Reading an antibody interface with a DUF1033 protein

The target is a DUF1033 family protein from Bacillaceae, and the binder is an antibody Fv with a heavy chain (HC) and a light chain (LC).

Target sequence: MESNWKVVKTKSDAEPWWFFENWERDIVEEWTFDNDVEAIEKYKEQIHHHRSLYPNMKAKHIHSIAFWNPEEIEFCEACDDDLQLFIGLILFKDGKPAEHLPSNELTEDLRDYITNQ

Starting design: VH: EVQLLESGGGLVQPGGSLRLSCAASGFTFDESSMSWVRQAPGKGLEWVSSISGRASWIYYADSVKGRFTISRDNSKNTLYLQMNSLRAEDTAVYYCAREAVSSPSKLFEESVWGQGTTVTVSS VL: QAVLTQPASLSASPGASASLTCTLRSGISVDFYVVYWYQQKPGSPPQYLLRYASDSRKQQGSGVPSRFSGSKDASANAGILLISGLQSEDEADYYCMIVYYMDYVFGGGTKLTVL

Modelled complex:
């Protein structure tokens, strides 16, 4: 069986790492690869793209990133309050956020890219 | 109004198989992630498996991976757990559950657990 | 190492408060996880109480009294379930849970005794 890598983009009123019930309904784009090189390259591309569009960014490790514009909010009737809208990016390996990436030039470059914003 | 009713439990020998069912009503089943959670006698809760509304995301606990298969039939509003190669440590009450989680922008959906079905694996 | 650790038991008097802790393993920050809480009475299935991610991302279960509340103690790396104004019917087992890399992980449970 080949490895199943995905880059997933979400649009939600929650950061991507919470995984609230039915979180998969918030997926607006996804890309599937059979190798880490192409997956990490797509992930970096998407990070760069969204850093240019949004003033705010926060990451949970290297595998989950939230982007937002403070002015993009949505009223929530259930909570009787306005909620911040987020763009989320998640790097998946075999159906889970990629927790244990090998230590090599590609993955260290990714960590530096996320950290040096 | 929301109800989950498990069935299919029973007594089985080690190495045997059982298929559990969970009949769901009162909510939009095909939009809800569903889980199986078990509880051995006198022990705590142990998650077994989860499946997304359209079955595109499926997860298993390490303890059951390769032996159990979660599935759903959205036309019948039914969740299944096929249990093969059963072991004594699989003896438990098996609960069908939908987690009570609301996205802030979505309607609150109350957590619902069934009453459970008992599986006893004895030699 | 267990992902979530709960004390096995806790006792408190009627009318007092109980603070139930759910401590995450070192290296897993509570700041990034929703902590879910469940109550289970003997012979019954678990009942959802509430979830807490932050003050702006929390939710109380339907019909759960407001004397139940959730929080986090970042310095202890723990989720907290606070039960104020304890009543005899609050005597139960209490479980915490997080979604950890798509796995649902339960704590071992705390038996609360109301004396």
């Amino acid at each position: 069986m080949e490895s199943n890598w995905k880059v997933v983009k979400t649009k939600s009123d929650a950061e991507p790492w919470w995984f609230f019930e039915n979180w998969e309904r918030d997926i607006v784009e996804e890309w599937t690869f059979d190798n880490d090189v192409e997956a990490i390259e797509k992930y970096k591309e998407q990070i760069h793209h969204h850093r240019s569009l949004y003033p705010n960014m926060k990451a949970k490790h290297i595998h989950s990133i939230a982007f937002w514009n403070p002015e993009e909010i949505e009223f929530c009737e259930a909570c009787d309050d306005d909620l911040q809208l987020f763009i989320g990016l998640i790097l998946f390996k075999d159906g889970k956020p990629a927790e244990h990436l090998p230590s090599n030039e590609l993955t260290e470059d990714l960590r530096d890219y996320i950290t040096n914003q | 109004e929301v109800q989950l009713l498990e069935s299919g439990g029973g007594l089985v020998q080690p190495g045997g198989s059982l298929r559990l069912s969970c009949a769901a009503s009162g909510f939009t089943f095909d939009e809800s992630s569903m889980s199986w959670v078990r509880q051995a006698p006198g022990k705590g809760l142990e998650w077994v498996s989860s499946i997304s509304g359209r079955a595109s995301w499926i997860y298993y606990a390490d303890s059951v991976k390769g032996r159990f298969t979660i599935s759903r039939d959205n036309s019948k509003n039914t969740l299944y757990l096929q249990m093969n190669s059963l072991r004594a440590e699989d003896t438990a009450v098996y609960y069908c559950a939908r987690e009570a989680v609301s996205s802030p922008s979505k309607l609150f959906e109350e957590s619902v657990w069934g009453q459970g079905t008992t599986v006893t694996v004895s030699s | 190492q267990a992902v979530l650790t709960q004390p096995a038991s806790l006792s408190a008097s009627p009318g007092a408060s109980a603070s139930l802790t759910c401590t995450l393993r070192s290296g897993i920050s509570v700041d990034f996880y929703v902590v879910y809480w469940y109550q289970q009475k003997p012979g019954s299935p678990p009942q959802y109480l509430l979830r807490y991610a932050s003050d702006s991302r929390k939710q109380q279960g339907s019909g759960v009294p407001s004397r139940f509340s959730g929080s986090k103690d970042a310095s202890a790396n723990a989720g907290i379930l606070l039960i104020s104004g304890l009543q005899s019917e609050d005597e139960a087992d209490y479980y915490c849970m997080i979604v950890y890399y798509m796995d649902y992980v339960f704590g071992g449970g705390t038996k609360l005794t109301v004396l």

The target site includes an aromatic stretch (Trp18, Phe19, Phe20, Trp23) set among acidic residues (Asp13, Glu15, Glu21, Glu24, Asp26), with positive charges at Arg25, Lys60 and Lys96. Numbering runs sequentially along each chain rather than following an antibody scheme. Every structure and outcome here is computed, with designs judged at their modelled interface, and nothing is measured. Each step builds on the running best, initially the starting design.

Q: What happens when we change HC tryptophan 57 to tyrosine, HC lysine 106 to threonine and LC methionine 102 to isoleucine?

A: The design scores far below the start. HC Trp57 and LC Met102 originally both rest against target Trp23, and HC Lys106 pairs with target Asp26. The variant cannot be placed reliably, so its contacts are unknown and no one replacement can be blamed.

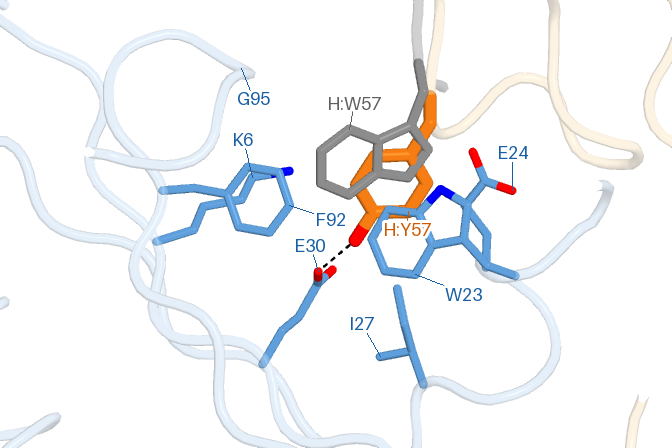
HC tryptophan 57 to tyrosine near target Trp23, Glu24 and Phe92, with the old side chain gray, the new one orange and target residues blue. The close-ups each come from a single predicted structure, whose polar contacts are dashed; the text counts only contacts that most of the models share.

Q: What about HC serine 33 to valine with HC arginine 54 to asparagine?

A: Predicted affinity decreases. In CDR-H1, the backbone of Ser33 hydrogen bonds to target Asn22, while Arg54 in CDR-H2 has no steady partner. The variant's placement is uncertain, leaving the cause open.

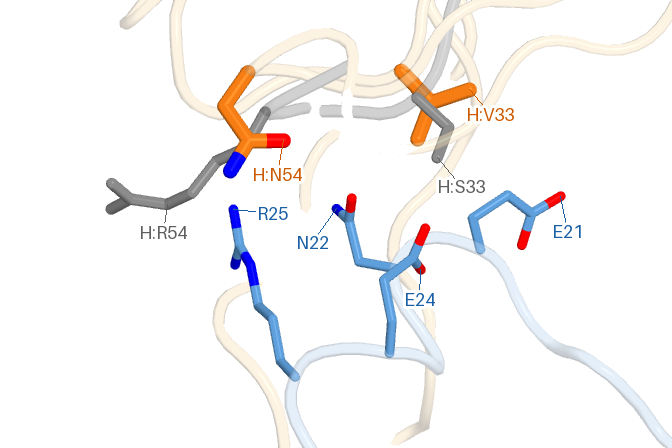
HC serine 33 to valine and arginine 54 to asparagine, with target Asn22 and Glu24.

Q: Suppose we change LC valine 34 to isoleucine and LC valine 99 to isoleucine?

A: This is a better predicted binder and becomes the running best. In CDR-L1, Ile34 keeps valine's contacts with target Trp18 and Phe20. In CDR-L3, Ile99 just reaches target Phe19, where valine made no steady contact. An extra carbon may fill space beside these rings, though either replacement could be responsible.

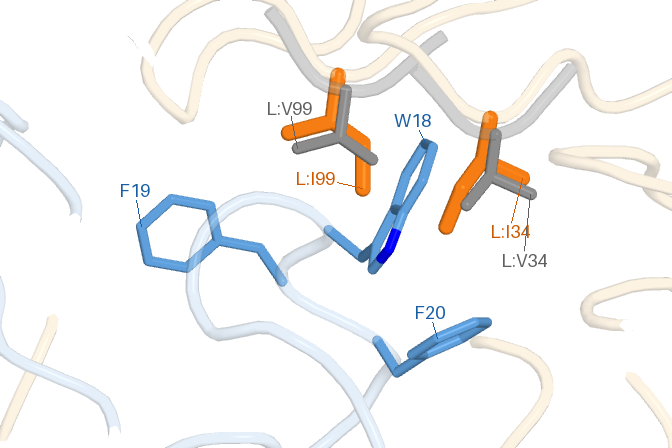
LC valines 34 and 99 to isoleucine, with target Trp18, Phe19 and Phe20.

Q: How does LC alanine 53 to leucine fare?

A: It scores far below the running best. This CDR-L2 alanine lies against target Trp18, and with leucine no dependable binding arrangement emerges. The larger side chain may be hard to accommodate in this particular sequence background.

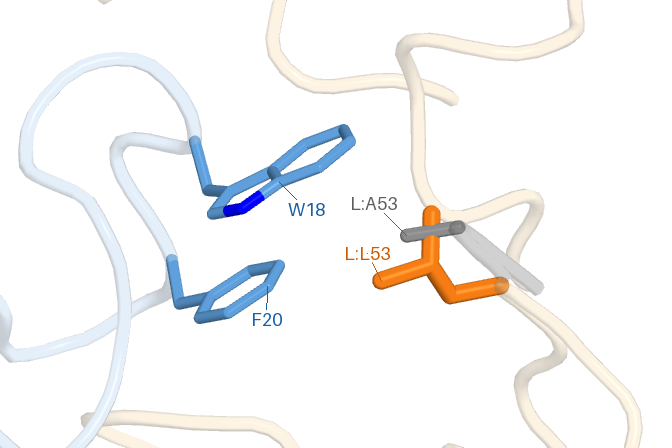
LC alanine 53 to leucine, with target Trp18 and Phe20.

Q: And LC alanine 53 to leucine together with LC phenylalanine 32 to aspartate and HC valine 101 to glycine?

A: Predicted affinity increases greatly, and all three are carried forward. In CDR-L1, Asp32 forms a salt bridge with target Lys60, whose charge phenylalanine could not balance. LC Leu53 now covers target Trp18 and Phe20. In CDR-H3, Gly101 only grazes target Glu21 and Asn22, as valine did. Since leucine alone fares badly, its fit apparently depends on one or both companions.

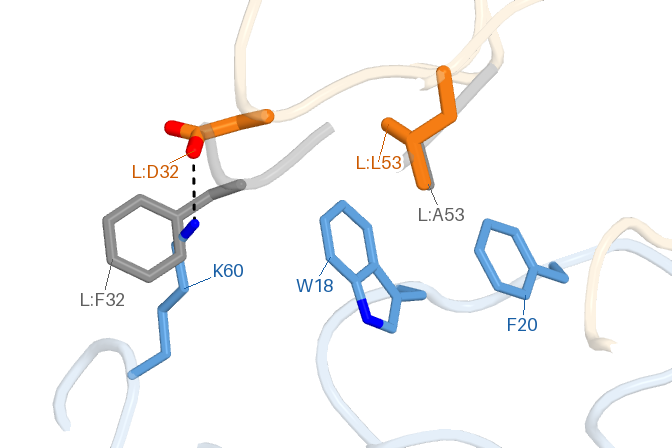
LC phenylalanine 32 to aspartate and alanine 53 to leucine, with target Trp18, Phe20 and Lys60.

Q: What follows from HC serine 52 to arginine plus LC tyrosine 36 to histidine?

A: The pair is predicted to diminish binding. HC Arg52 adds a salt bridge to serine's contact with target Glu24, and LC His36 hydrogen bonds to target Glu21, which tyrosine only brushed. However, HC Ser33 loses its hydrogen bond to that same Glu24, and HC Trp57 and Tyr59 lose some packing. The new bonds may not repay what they displace.

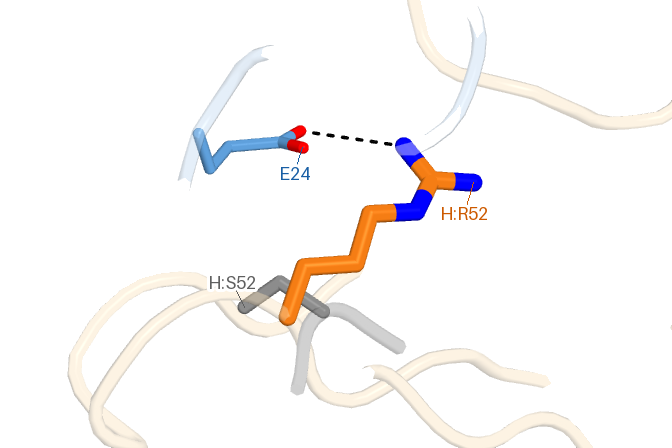
HC serine 52 to arginine, with target Glu24.

Q: Where do HC tryptophan 57 to tyrosine and HC glycine 101 to arginine take us?

A: To a far poorer predicted binder. In CDR-H2, Tyr57 gains a hydrogen bond to target Glu30 but gives up tryptophan's contacts with target Lys6, Val8, Phe92 and Gly95. HC Arg101 brings a positive charge against target Arg25. Both lost packing and repulsion are plausible causes.

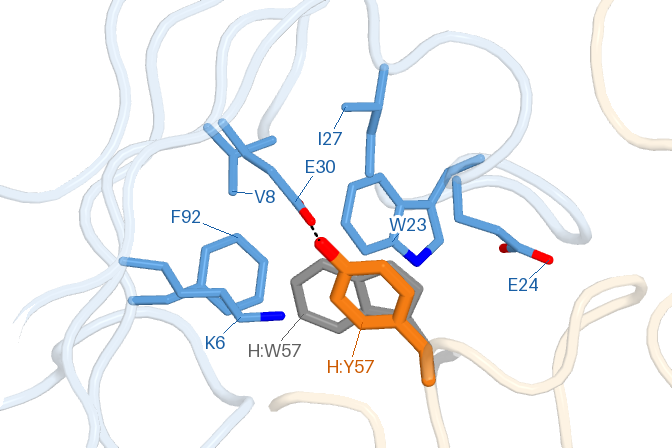
HC tryptophan 57 to tyrosine, with target Val8, Trp23, Glu30 and Phe92.

Q: What do you expect from HC glutamate 31 to aspartate with HC glycine 101 to glutamine?

A: Predicted affinity decreases sharply. The shorter Asp31 in CDR-H1 keeps its backbone hydrogen bond to target Arg25 but no longer packs against it. HC Gln101 adds bulk while making only glancing contacts. Glycine may suit this loop better, although the step cannot separate the two effects.

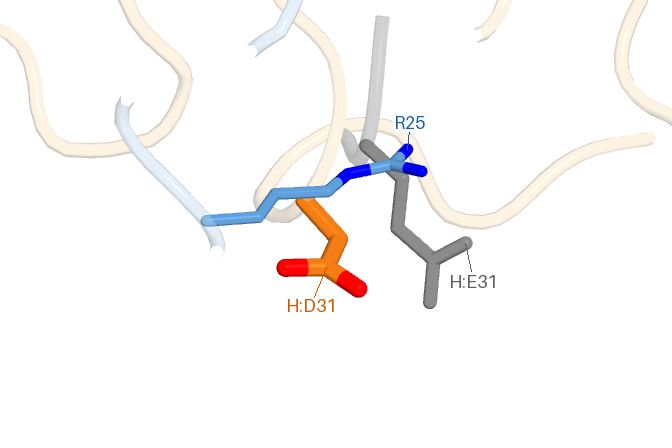
HC glutamate 31 to aspartate, with target Arg25.

Q: How about HC tryptophan 57 to proline?

A: It scores far below the running best. Tryptophan spans a broad target patch including Val8, Trp23, Ile27 and Phe92, whereas the proline variant has no trustworthy pose. Proline probably cannot cover that surface, and its constrained backbone may also distort CDR-H2.

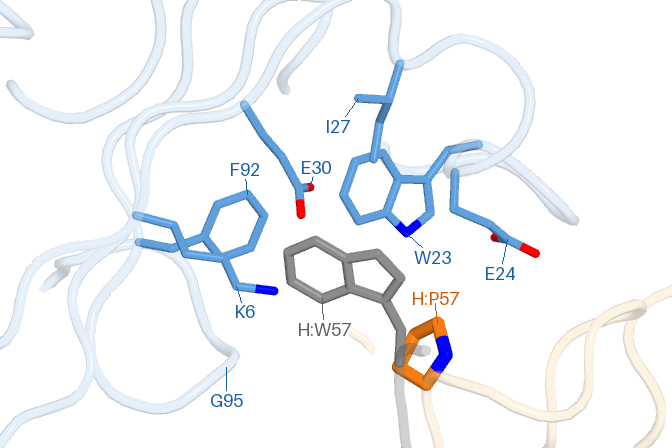
HC tryptophan 57 to proline, with target Trp23, Ile27 and Phe92.

Q: What does HC serine 33 to threonine do?

A: It makes a poorer predicted binder. Threonine keeps serine's hydrogen bonds to target Asn22 and Glu24 and adds contact with target Glu21, while HC Tyr59 loses packing against target Gly95. These contacts do not clearly explain the decline.

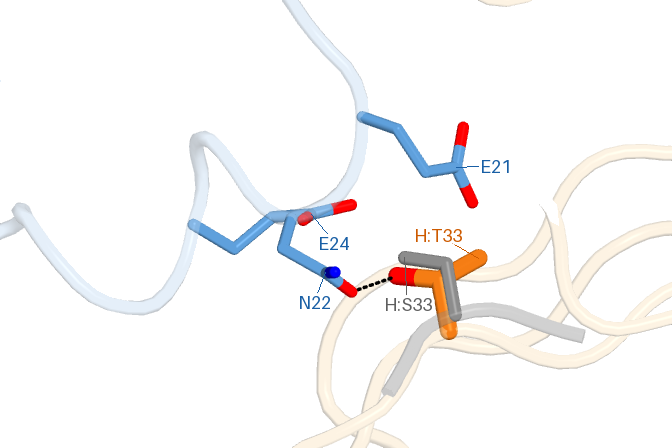
HC serine 33 to threonine, with target Glu21, Asn22 and Glu24.

Q: What if we combine HC serine 105 to glycine, LC isoleucine 34 to valine and LC tyrosine 104 to serine?

A: The combination scores below the running best. In CDR-H3, Gly105 retains the backbone hydrogen bond to target Asp13 but lacks serine's side-chain bond. In CDR-L3, Ser104 loses tyrosine's hydrogen bond to target Glu21. LC Val34 still meets target Phe20, so the missing polar bonds are likely, though unproven, causes.

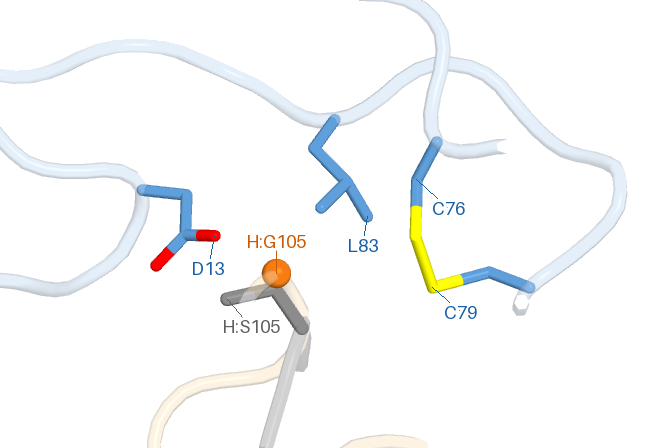
HC serine 105 to glycine, with target Asp13 and Leu83.

Q: How do HC serine 103 to arginine and LC tyrosine 33 to phenylalanine compare with the running best?

A: Together they are predicted to diminish binding. HC Arg103 trades serine's hydrogen bond to target Asp13 for packing there and on target Phe20, a salt bridge with target Asp26 and a bond to the backbone of target Asn22. LC Phe33 loses a faint contact with target Trp18. The richer contacts do not explain the outcome, though the original bond to Asp13 may matter.

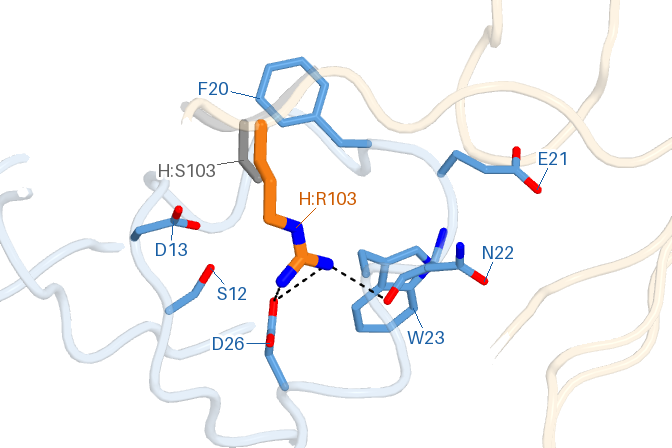
HC serine 103 to arginine, with target Asp13, Phe20, Asn22 and Asp26.

Q: What comes of HC glycine 53 to asparagine, HC tryptophan 57 to isoleucine and HC serine 105 to tyrosine?

A: Predicted affinity decreases steeply. The pose shifts, and HC Asn53 bonds to target Asn22 while HC Ser33 loses its bonds there. HC Ile57 retains only target Glu24 from tryptophan's patch, and HC Tyr105 leaves target Asp13 for Ala14 and Glu15. Several anchors change at once, so their shares are unknown.

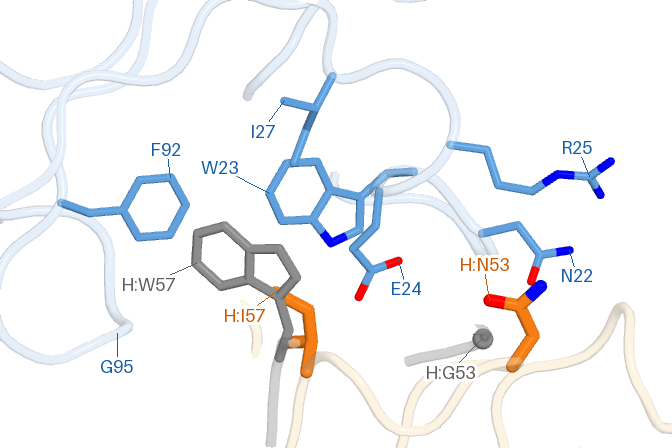
HC tryptophan 57 to isoleucine and glycine 53 to asparagine, with target Asn22, Trp23 and Glu24.

Q: What is the effect of LC isoleucine 99 to glutamate?

A: The design is a poorer predicted binder. In the running best, isoleucine sits against target Glu21, whereas glutamate contacts target Phe19 instead. Nearby, LC Tyr101 and Met102 lose packing with target Pro97 and Phe92, respectively. A negative charge may be unwelcome beside an acidic target residue.

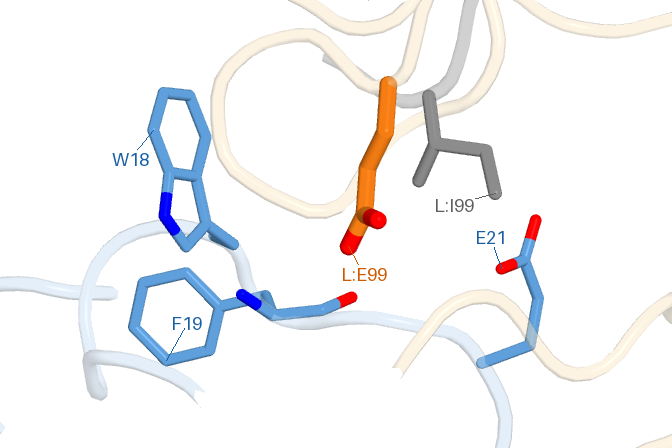
LC isoleucine 99 to glutamate, with target Phe19 and Glu21.

Q: And HC tyrosine 59 to phenylalanine with HC serine 102 to threonine?

A: This step scores far below the running best. Without its hydroxyl, HC Phe59 loses the hydrogen bond to the backbone of target Gly95, along with close packing there and on Lys96. HC Thr102 only skims target Phe20, where serine sat closely, and HC Ser103 and Pro104 lose contacts with target Asp13. Either small replacement might be responsible.

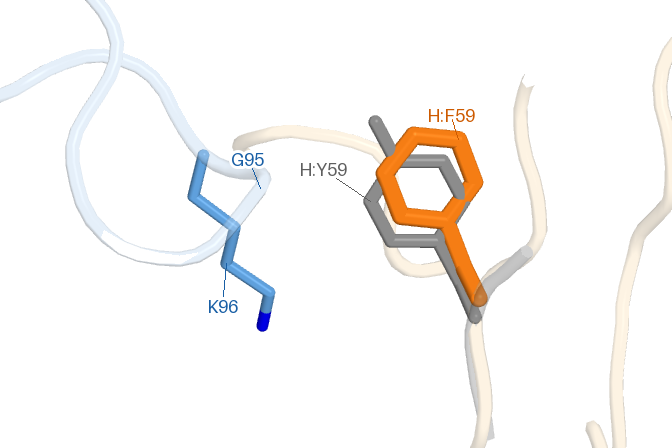
HC tyrosine 59 to phenylalanine, with target Gly95 and Lys96.

Q: What happens with HC serine 32 to phenylalanine?

A: It is predicted to boost binding and joins the running best. Serine only brushes target Asn22, and phenylalanine touches target Asn22 and Arg25 just as lightly. The benefit may be indirect: HC Ser33 gains packing against target Asn22, and HC Tyr59 moves its hydrogen bond and packing from target Gly95 to Glu24.

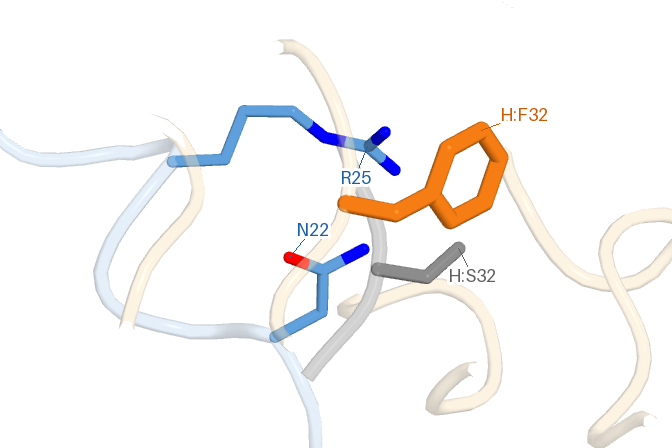
HC serine 32 to phenylalanine, with target Asn22 and Arg25.

The overall best design carries HC Phe32 and Gly101 with LC Asp32, Ile34, Leu53 and Ile99. It scores far above the start, and its interface is predicted with confidence.

Final design: VH: EVQLLESGGGLVQPGGSLRLSCAASGFTFDEFSMSWVRQAPGKGLEWVSSISGRASWIYYADSVKGRFTISRDNSKNTLYLQMNSLRAEDTAVYYCAREAGSSPSKLFEESVWGQGTTVTVSS VL: QAVLTQPASLSASPGASASLTCTLRSGISVDDYIVYWYQQKPGSPPQYLLRYLSDSRKQQGSGVPSRFSGSKDASANAGILLISGLQSEDEADYYCMIIYYMDYVFGGGTKLTVL

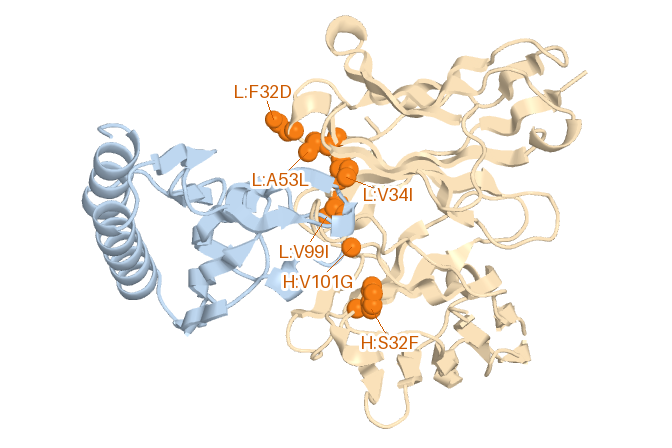
The whole final complex, with the target pale blue, the binder pale orange and side chains that differ from the start as orange spheres.

For this target, the predictions favor broad hydrophobic cover bordered by well-placed polar groups. Tryptophan is preferred at HC 57, over target Trp23, Ile27 and Phe92. Every variant lacking it scores far lower, although only proline is tested alone. Nonpolar LC Ile34, Leu53 and Met102 cover the target's aromatic stretch, with leucine favored only alongside LC Asp32 and HC Gly101.

The favored designs keep small hydrogen-bonding serines at HC 33, facing target Asn22 and Glu24, and at HC 103 and 105, facing target Asp13. They also keep the hydroxyl of HC Tyr59, and phenylalanine outranks serine at HC 32. Opposite charges meet at LC Asp32 with target Lys60, LC Asp103 with target Lys96, LC Arg57 with target Glu15 and HC Glu109 with target Arg25.

The predictions argue against branching at HC 33 and an acid at LC 99. On the less direct evidence of combined replacements, they also disfavor long side chains at HC 101 and arginines at HC 52 or 103, whose new salt bridges come with the loss of existing hydrogen bonds.